An arginine, one of three on the strands of the site, gives a positive charge to this patch of the CBM20 domain of glucoamylase ARB_02327-1 from Arthroderma benhamiae.

Target sequence: TALPTKNNVRFRLLATTQVGEDVFLVGSIPELGSWDVKKAVPLNADIYADNCHQWYVDIELPTAVAFEYKFIRKRGGEVVWEQDPNRKYTVPQTCGVSGAIKRDTWR

The binder is an antibody Fv, starting as: VH: QITLKESGPTLVKPTQTLTLTCTVSGFSLTSMVVHWIRQPPGKALEWLGVIFAKGGTDYNAAFMSRLTITKDNSKNQVVLTMNNMDPVDTATYYCARDKHGTYALDYWGQGTLVTVSS VL: DIQMTQSPSSLSASVGDRVTITCKASQDIQDGVAWYQQKPGKAPKLLIYDASKLHTGVPDRFSGSGYGTDFTFTISSLQPEDIATYFCQQENQIKLTFGQGTKLEIK

Backbone model:
Amino acid sequence: TALPTKNNVRFRLLATTQVGEDVFLVGSIPELGSWDVKKAVPLNADIYADNCHQWYVDIELPTAVAFEYKFIRKRGGEVVWEQDPNRKYTVPQTCGVSGAIKRDTWR
Amino acid sequence: QITLKESGPTLVKPTQTLTLTCTVSGFSLTSMVVHWIRQPPGKALEWLGVIFAKGGTDYNAAFMSRLTITKDNSKNQVVLTMNNMDPVDTATYYCARDKHGTYALDYWGQGTLVTVSS
Amino acid sequence: DIQMTQSPSSLSASVGDRVTITCKASQDIQDGVAWYQQKPGKAPKLLIYDASKLHTGVPDRFSGSGYGTDFTFTISSLQPEDIATYFCQQENQIKLTFGQGTKLEIK
């Protein structure tokens, strides 16, 4: 059978945020909004805590495609981009289960 | 309080289909990820598969042809179906919640021992 | 697939002793290791995640360290209630893989 064309990727971001602030993921491929802030993928903070400022999202992405991305924070209509340079990733394409986690810290 | 509980038959004959239900409480299946893991007696834990919040699944390739994981968000249930059971599949079966931000498993059900024998 | 090789397979120690268990990943997993305690007849209990972070409610005599491929789990002063099997898990791929476990006994 053919190798998988998409796999699940978990993005984990450590970022300290304020009440009312949300974090999004935006990137160069259509699944990440093609750099359009209006199409950015929201991250979850369900278990964000004082001693663990984690944001995460699971998203199915195309395999073997190098792409770039950044995190953004939104609060009250304002958008704050993560500083340069863009982050880079290629989702692995292997037989079987190849879903992976990408561990990032806001900088 | 976060809980997970496995339920289903404890004895299955070879070739039969196993169906186990994981009932969760204290969190929503629309936002959290659940895994199935088993532990044969005296052996290491073995990952079976996962169902993501949006319903996608991944399975261990060794079981992929006979394993299905489904869920019903409104009933707080995750269901494991495993066809063509064999005595080597005798194990304690656990459902477990994926930890926020990593693939560690922060809450586990108590487990249910499934014995496959004639 | 990421293999997790754990040592020793069993260990006997006295109350108050410092206990160390190691785990080696077959490839670089950054800080992506979790440690569990499993008492007989019970489900595993998460102790450590992301190599060194204590899960909520875990006593601070438990600790973890490591980065890359070599990871260490330590009990600083063994207590009678720490009799259990301990095992590591890689957190880097969705196909979770576990060490074979270390049975810890009290002399």

Every structure here is modeled, and every outcome is a prediction drawn from those models, not a measurement. Numbering is sequential along each chain. Binder residues carry VH or VL, and all others belong to the target.

What happens when VL N92W puts a tryptophan in CDR-L3?

Prediction: The edit is predicted to destabilize the complex. Neither this variant nor the start docks reliably, so contacts cannot say why.

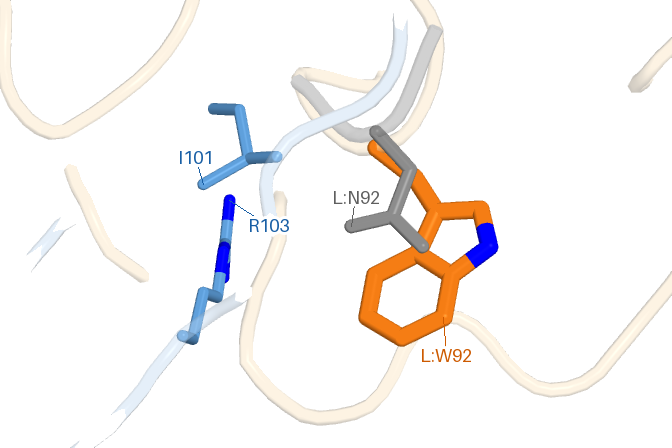
VL N92W near I101 and R103, with the old side chain gray, the new one orange and target residues blue. Throughout, dashed lines are the polar contacts of just the one model drawn; the text goes by what most predictions agree on, which may be fewer bonds.

How does VH T102L, in CDR-H3, compare with the start?

Prediction: It is predicted to destabilize the complex. Leucine trades a hydroxyl for hydrophobic bulk, but the pose is too uncertain to interpret.

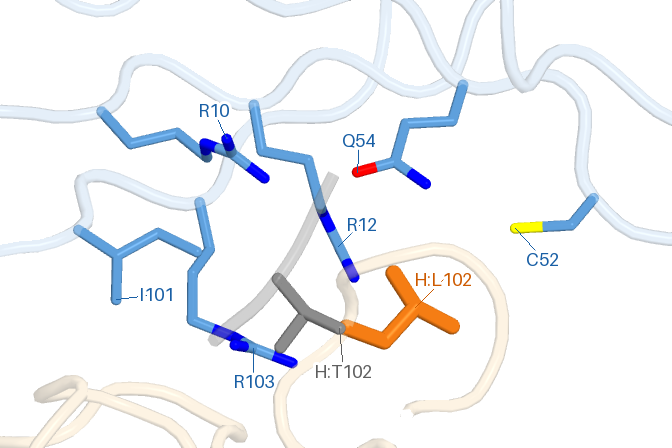
VH T102L near R10, R12 and I101.

What follows from combining VH K99F, VH T102Y, VL I29T and VL K53L?

Prediction: A less stable complex is expected. CDR-H3 gains aromatic rings and the binder loses two positive charges, with no dependable pose to show which matters.

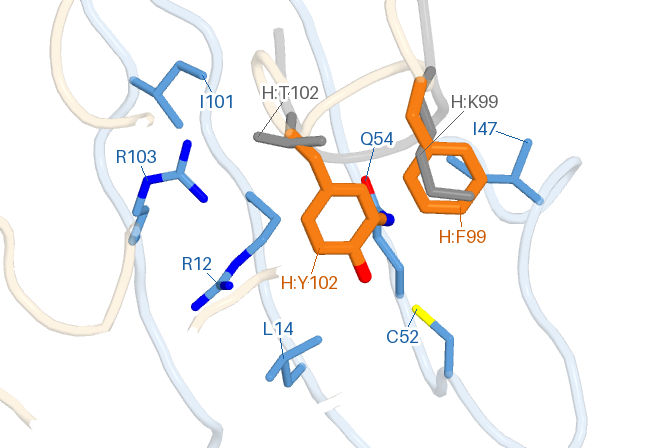
VH T102Y and VH K99F near R12, I47 and Q54.

How do VH F52Y, VL H55Q and VL I94T fare?

Prediction: Predicted stability is about the same. Hydroxyls enter CDR-H2 and CDR-L3, but the binder's placement stays unresolved.

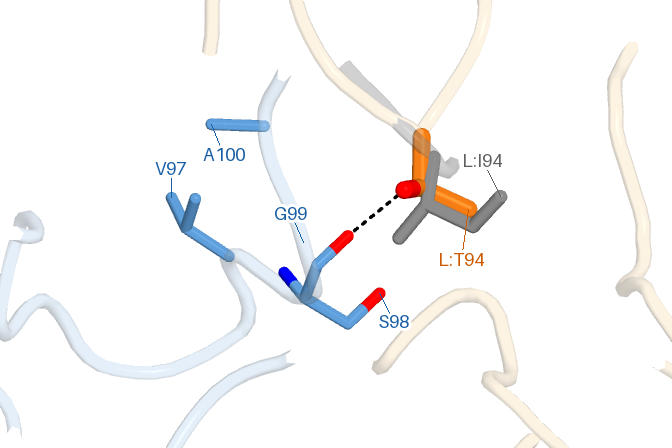
VL I94T near V97, S98, G99 and A100.

What about VH F52T with VL K53Y and VL E91D?

Prediction: Little change in stability is predicted. Removing a ring from CDR-H2, adding one to CDR-L2 and shortening an acid in CDR-L3 yields no trustworthy pose. The start remains the running best.

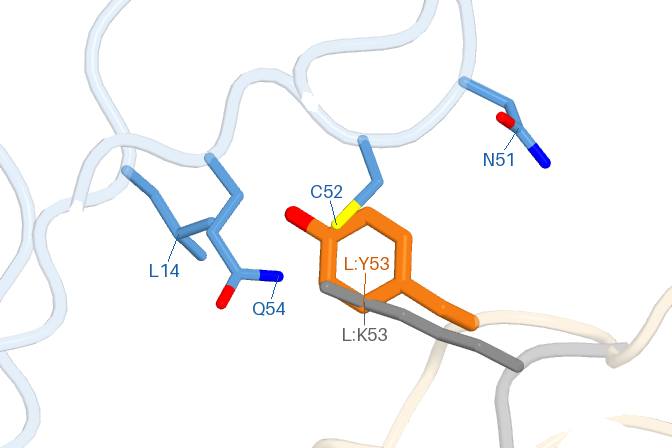
VL K53Y near L14, N51, C52 and Q54.

What do VH H100G, VL N92D and VL Q93M do together?

Prediction: They are predicted to stabilize the complex greatly, and this variant becomes the running best. A defined pose emerges. In CDR-L3, VL D92 forms a salt bridge with R103 and a backbone-to-backbone hydrogen bond with I101, while VL M93 rests against G99 and A100. In CDR-H3, VH G100 only grazes R10, I47 and Y56.

The acid suits its arginine partner, and glycine may give CDR-H3 room to settle beside R10, but no edit can be credited alone.

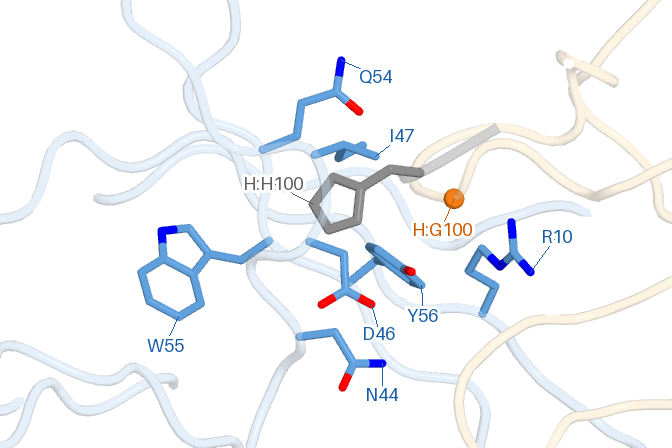
VH H100G near R10, I47 and Y56.

On that design, what is the effect of VH F52N, VH Y103W, VL Y49K and VL E91M?

Prediction: The set is predicted to destabilize the complex. VH N52 gives up the ring's packing against N8 and D58, and VL K49 loses a faint framework contact with C52. VH W103 leaves R10 to lie along G99, A100 and I101, while VL M91 engages R103.

The pose shifts. Despite new hydrogen bonds, R10 loses its salt bridge with VH D98 and its bonds to the backbone of VH G101 and VH T102, a plausible source of the penalty.

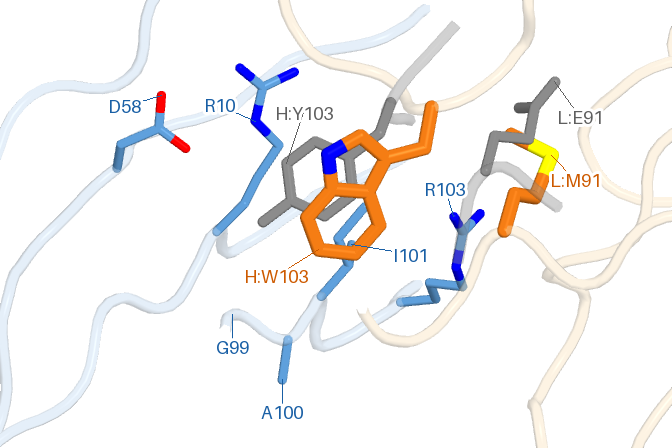
VH Y103W and VL E91M near R10, I101 and R103.

How does the complex respond to VH D58N, VH Y103D and VL Y49L?

Prediction: Strong destabilization is predicted. VH Y103 had lain against R10 and I101, whereas the aspartate forms salt bridges with R10 and R12. VH N58 gains hydrogen bonds to N7 and N8, and VL L49 has no lasting contact.

However, VH G101 and VH T102 lose their backbone bonds to R10, and the threonine leaves I101. New charge pairs apparently cannot make up for a poorly seated CDR-H3.

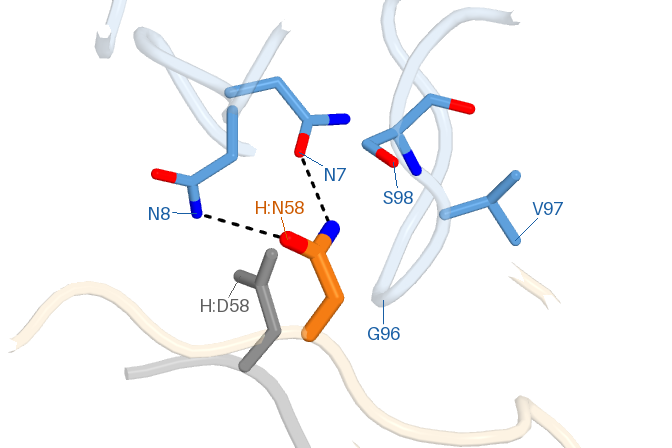
VH D58N near N7, N8 and S98.

What comes of VH G101A, VH T102S, VL Q30G and VL M93S?

Prediction: These edits are predicted to destabilize the complex sharply. VH A101 meets I47, Q54 and Y56 but drops glycine's backbone bond to R10. VH S102 keeps its own bond to R10 yet, lacking threonine's methyl, loses I101. VL G30 has no side chain to lay against R103, and VL S93 trades packing for a hydrogen bond to the G99 backbone. The losses around I101 and R103 may add up.

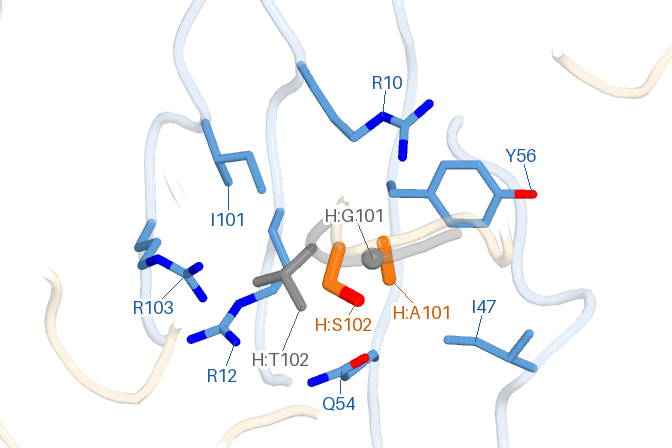
VH G101A and VH T102S near R10, Y56 and I101.

Where do VH F52Y, VH D58S and VL D31S leave the design?

Prediction: The modeled complex is destabilized. VH Y52 preserves the packing against N8 and D58, and VH S58 stays marginal. In CDR-L1, VL S31 forfeits the salt bridge with R103. That loss may contribute, along with a looser CDR-H3 hold on R10 and I101, despite new hydrogen bonds to N44 and D46.

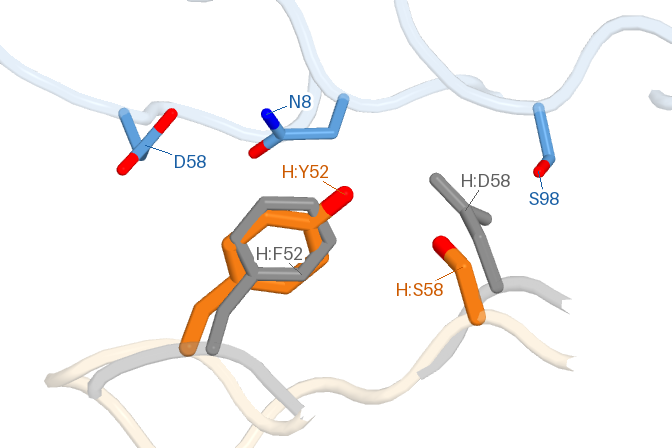
VH F52Y and VH D58S near target N8, D58 and S98.

What does VH Y103W do alone?

Prediction: It is predicted to leave stability essentially unchanged, and it is not kept. Tryptophan still lies against R10 but no longer against I101. VH G101 loses its bond to R10, perhaps offset by new bonds from VH D58 to N8 and from the VL E91 backbone to R103.

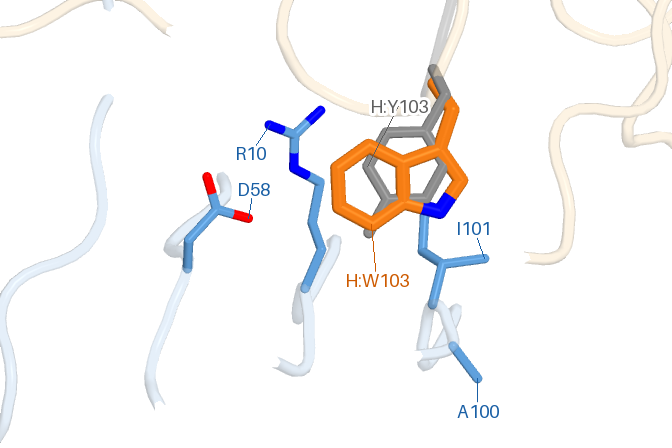
VH Y103W near R10, A100 and I101.

And VL I29L, in CDR-L1?

Prediction: This edit is predicted to stabilize the complex slightly, and it joins the running best. Either isomer merely brushes R103, so direct contact does not explain the gain. VL D92 now packs against I101, suggesting a small indirect adjustment.

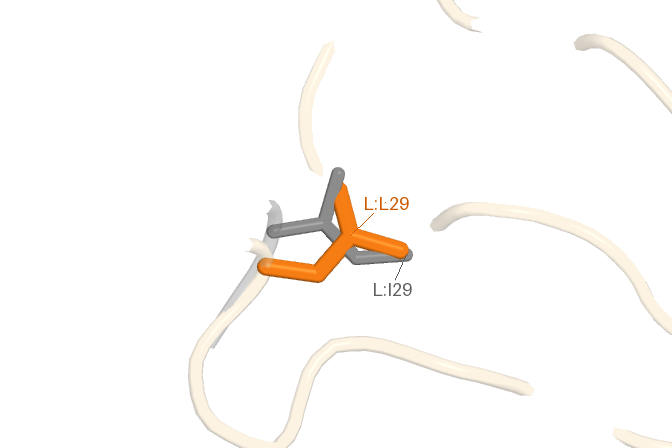
VL I29L, with no target residue close enough to be drawn.

What results from VH M32R, VH K99R, VL D92N and VL I94T?

Prediction: The combination is predicted to stabilize the complex and becomes the running best. In CDR-H1, VH R32 packs and forms a salt bridge with D46, which methionine hardly reached. VL T94 keeps the backbone pairing with G99 and adds a side-chain hydrogen bond to that residue's backbone. VL N92 holds I101 as before but exchanges the R103 salt bridge for a hydrogen bond, and VH R99 remains peripheral.

Elsewhere, VH D58 gains bonds to N8 and G99. Better polar pairing with the target's loops is a likely reason, though the trial isolates no edit.

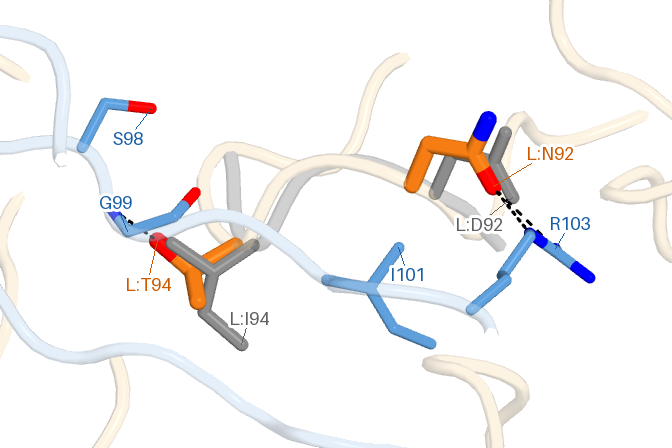
VL D92N and VL I94T near G99, I101 and R103.

How do VH D58S, VH R99Y and VH T102S compare with that design?

Prediction: They are predicted to destabilize the complex. VH S58 bonds to the V97 backbone in place of aspartate's links to N8 and G99. VH Y99 gains a hydrogen bond to Q54, but VH S102 loses I101 and VH R32 parts from D46. The new contacts seem too little compensation.

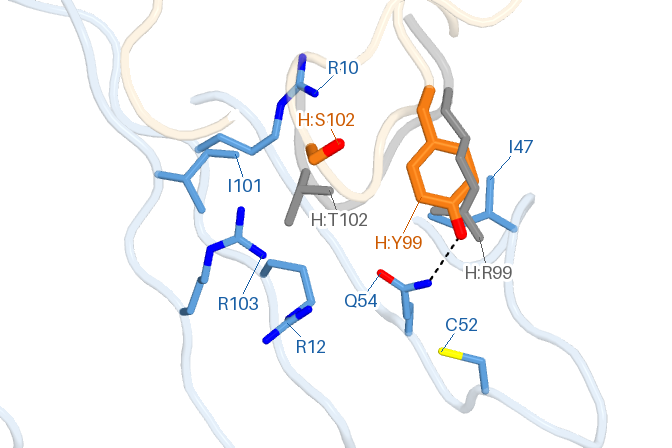
VH T102S and VH R99Y near R10, Q54 and I101.

What happens with VH V33P, VH G101A, VH T102S and VL N92D?

Prediction: Destabilization is expected. VH P33, like valine, only skims R10 and D58. VH A101 swaps its R10 bond for packing against R12, Q54 and Y56, and VH S102 loses I101. VL D92 recovers the R103 salt bridge but surrenders both backbone pairing and packing with I101, which may matter more.

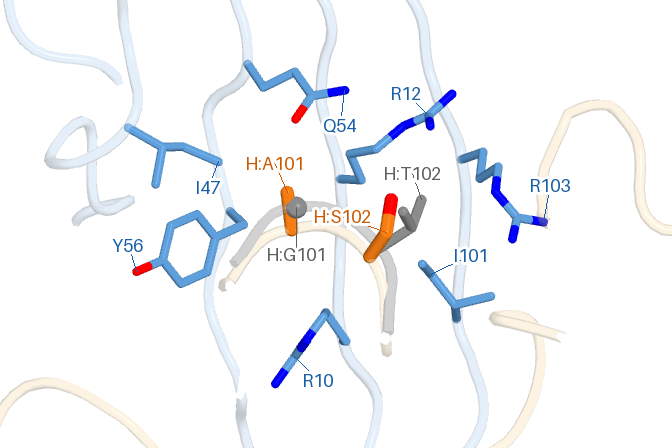
VH G101A and VH T102S near R10, R12 and I101.

What if VH G101A and VH T102S come with VL M93S instead?

Prediction: Predicted stability holds about level, and the running best stays. The CDR-H3 contacts change as in the previous trial, while VL S93, like the methionine in this design, only grazes S98 and G99.

The CDR-H3 pair therefore seems tolerable, pointing to VH V33P or VL N92D for the previous penalty. The sharp drop when these same edits accompanied VL Q30G casts suspicion on that glycine, although the parent design differed.

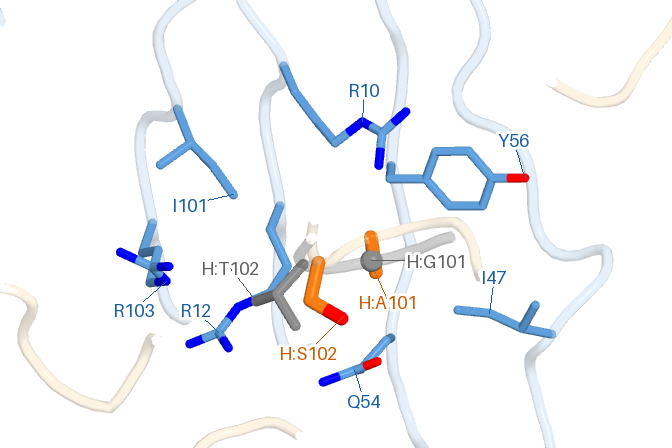
VH G101A and VH T102S near R10, Q54 and Y56.

The best design overall is predicted to form a far more stable complex than the start. It carries VH M32R, VH K99R, VH H100G, VL I29L, VL Q93M and VL I94T, with VL N92 restored.

Its sequence: VH: QITLKESGPTLVKPTQTLTLTCTVSGFSLTSRVVHWIRQPPGKALEWLGVIFAKGGTDYNAAFMSRLTITKDNSKNQVVLTMNNMDPVDTATYYCARDRGGTYALDYWGQGTLVTVSS VL: DIQMTQSPSSLSASVGDRVTITCKASQDLQDGVAWYQQKPGKAPKLLIYDASKLHTGVPDRFSGSGYGTDFTFTISSLQPEDIATYFCQQENMTKLTFGQGTKLEIK

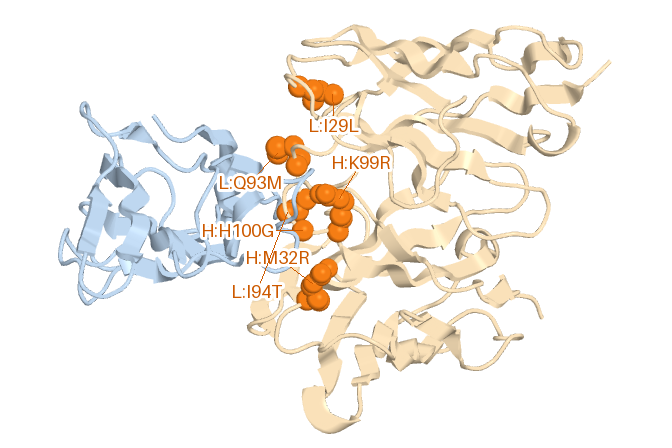
The whole final complex, with the target pale blue, the binder pale orange and side chains that differ from the start as orange spheres.

The predictions favor a binder that meets the target's arginines with acids: VH D98 for R10, VL D50 for R12, and VL D31 and VL E91 for R103. They also favor a CDR-H3 seated against R10, with tiny VH G100, backbone bonds from VH G101 and VH T102, and a ring at VH 103, either tyrosine or tryptophan. Small polar VL N92 and VL T94 pair with the backbone of I101 and G99. Around them, basic VH R32 meets D46, aromatic VH F52 covers N8 and D58, and VH D58 hydrogen bonds to N8 and G99.

Mostly on the evidence of combined edits, the predictions argue against an acid at VH 103, bulky residues at VH 102, trimming VL Q30, VL D31 or VH D58, and gaining a salt bridge at the expense of the fit around R10 and I101.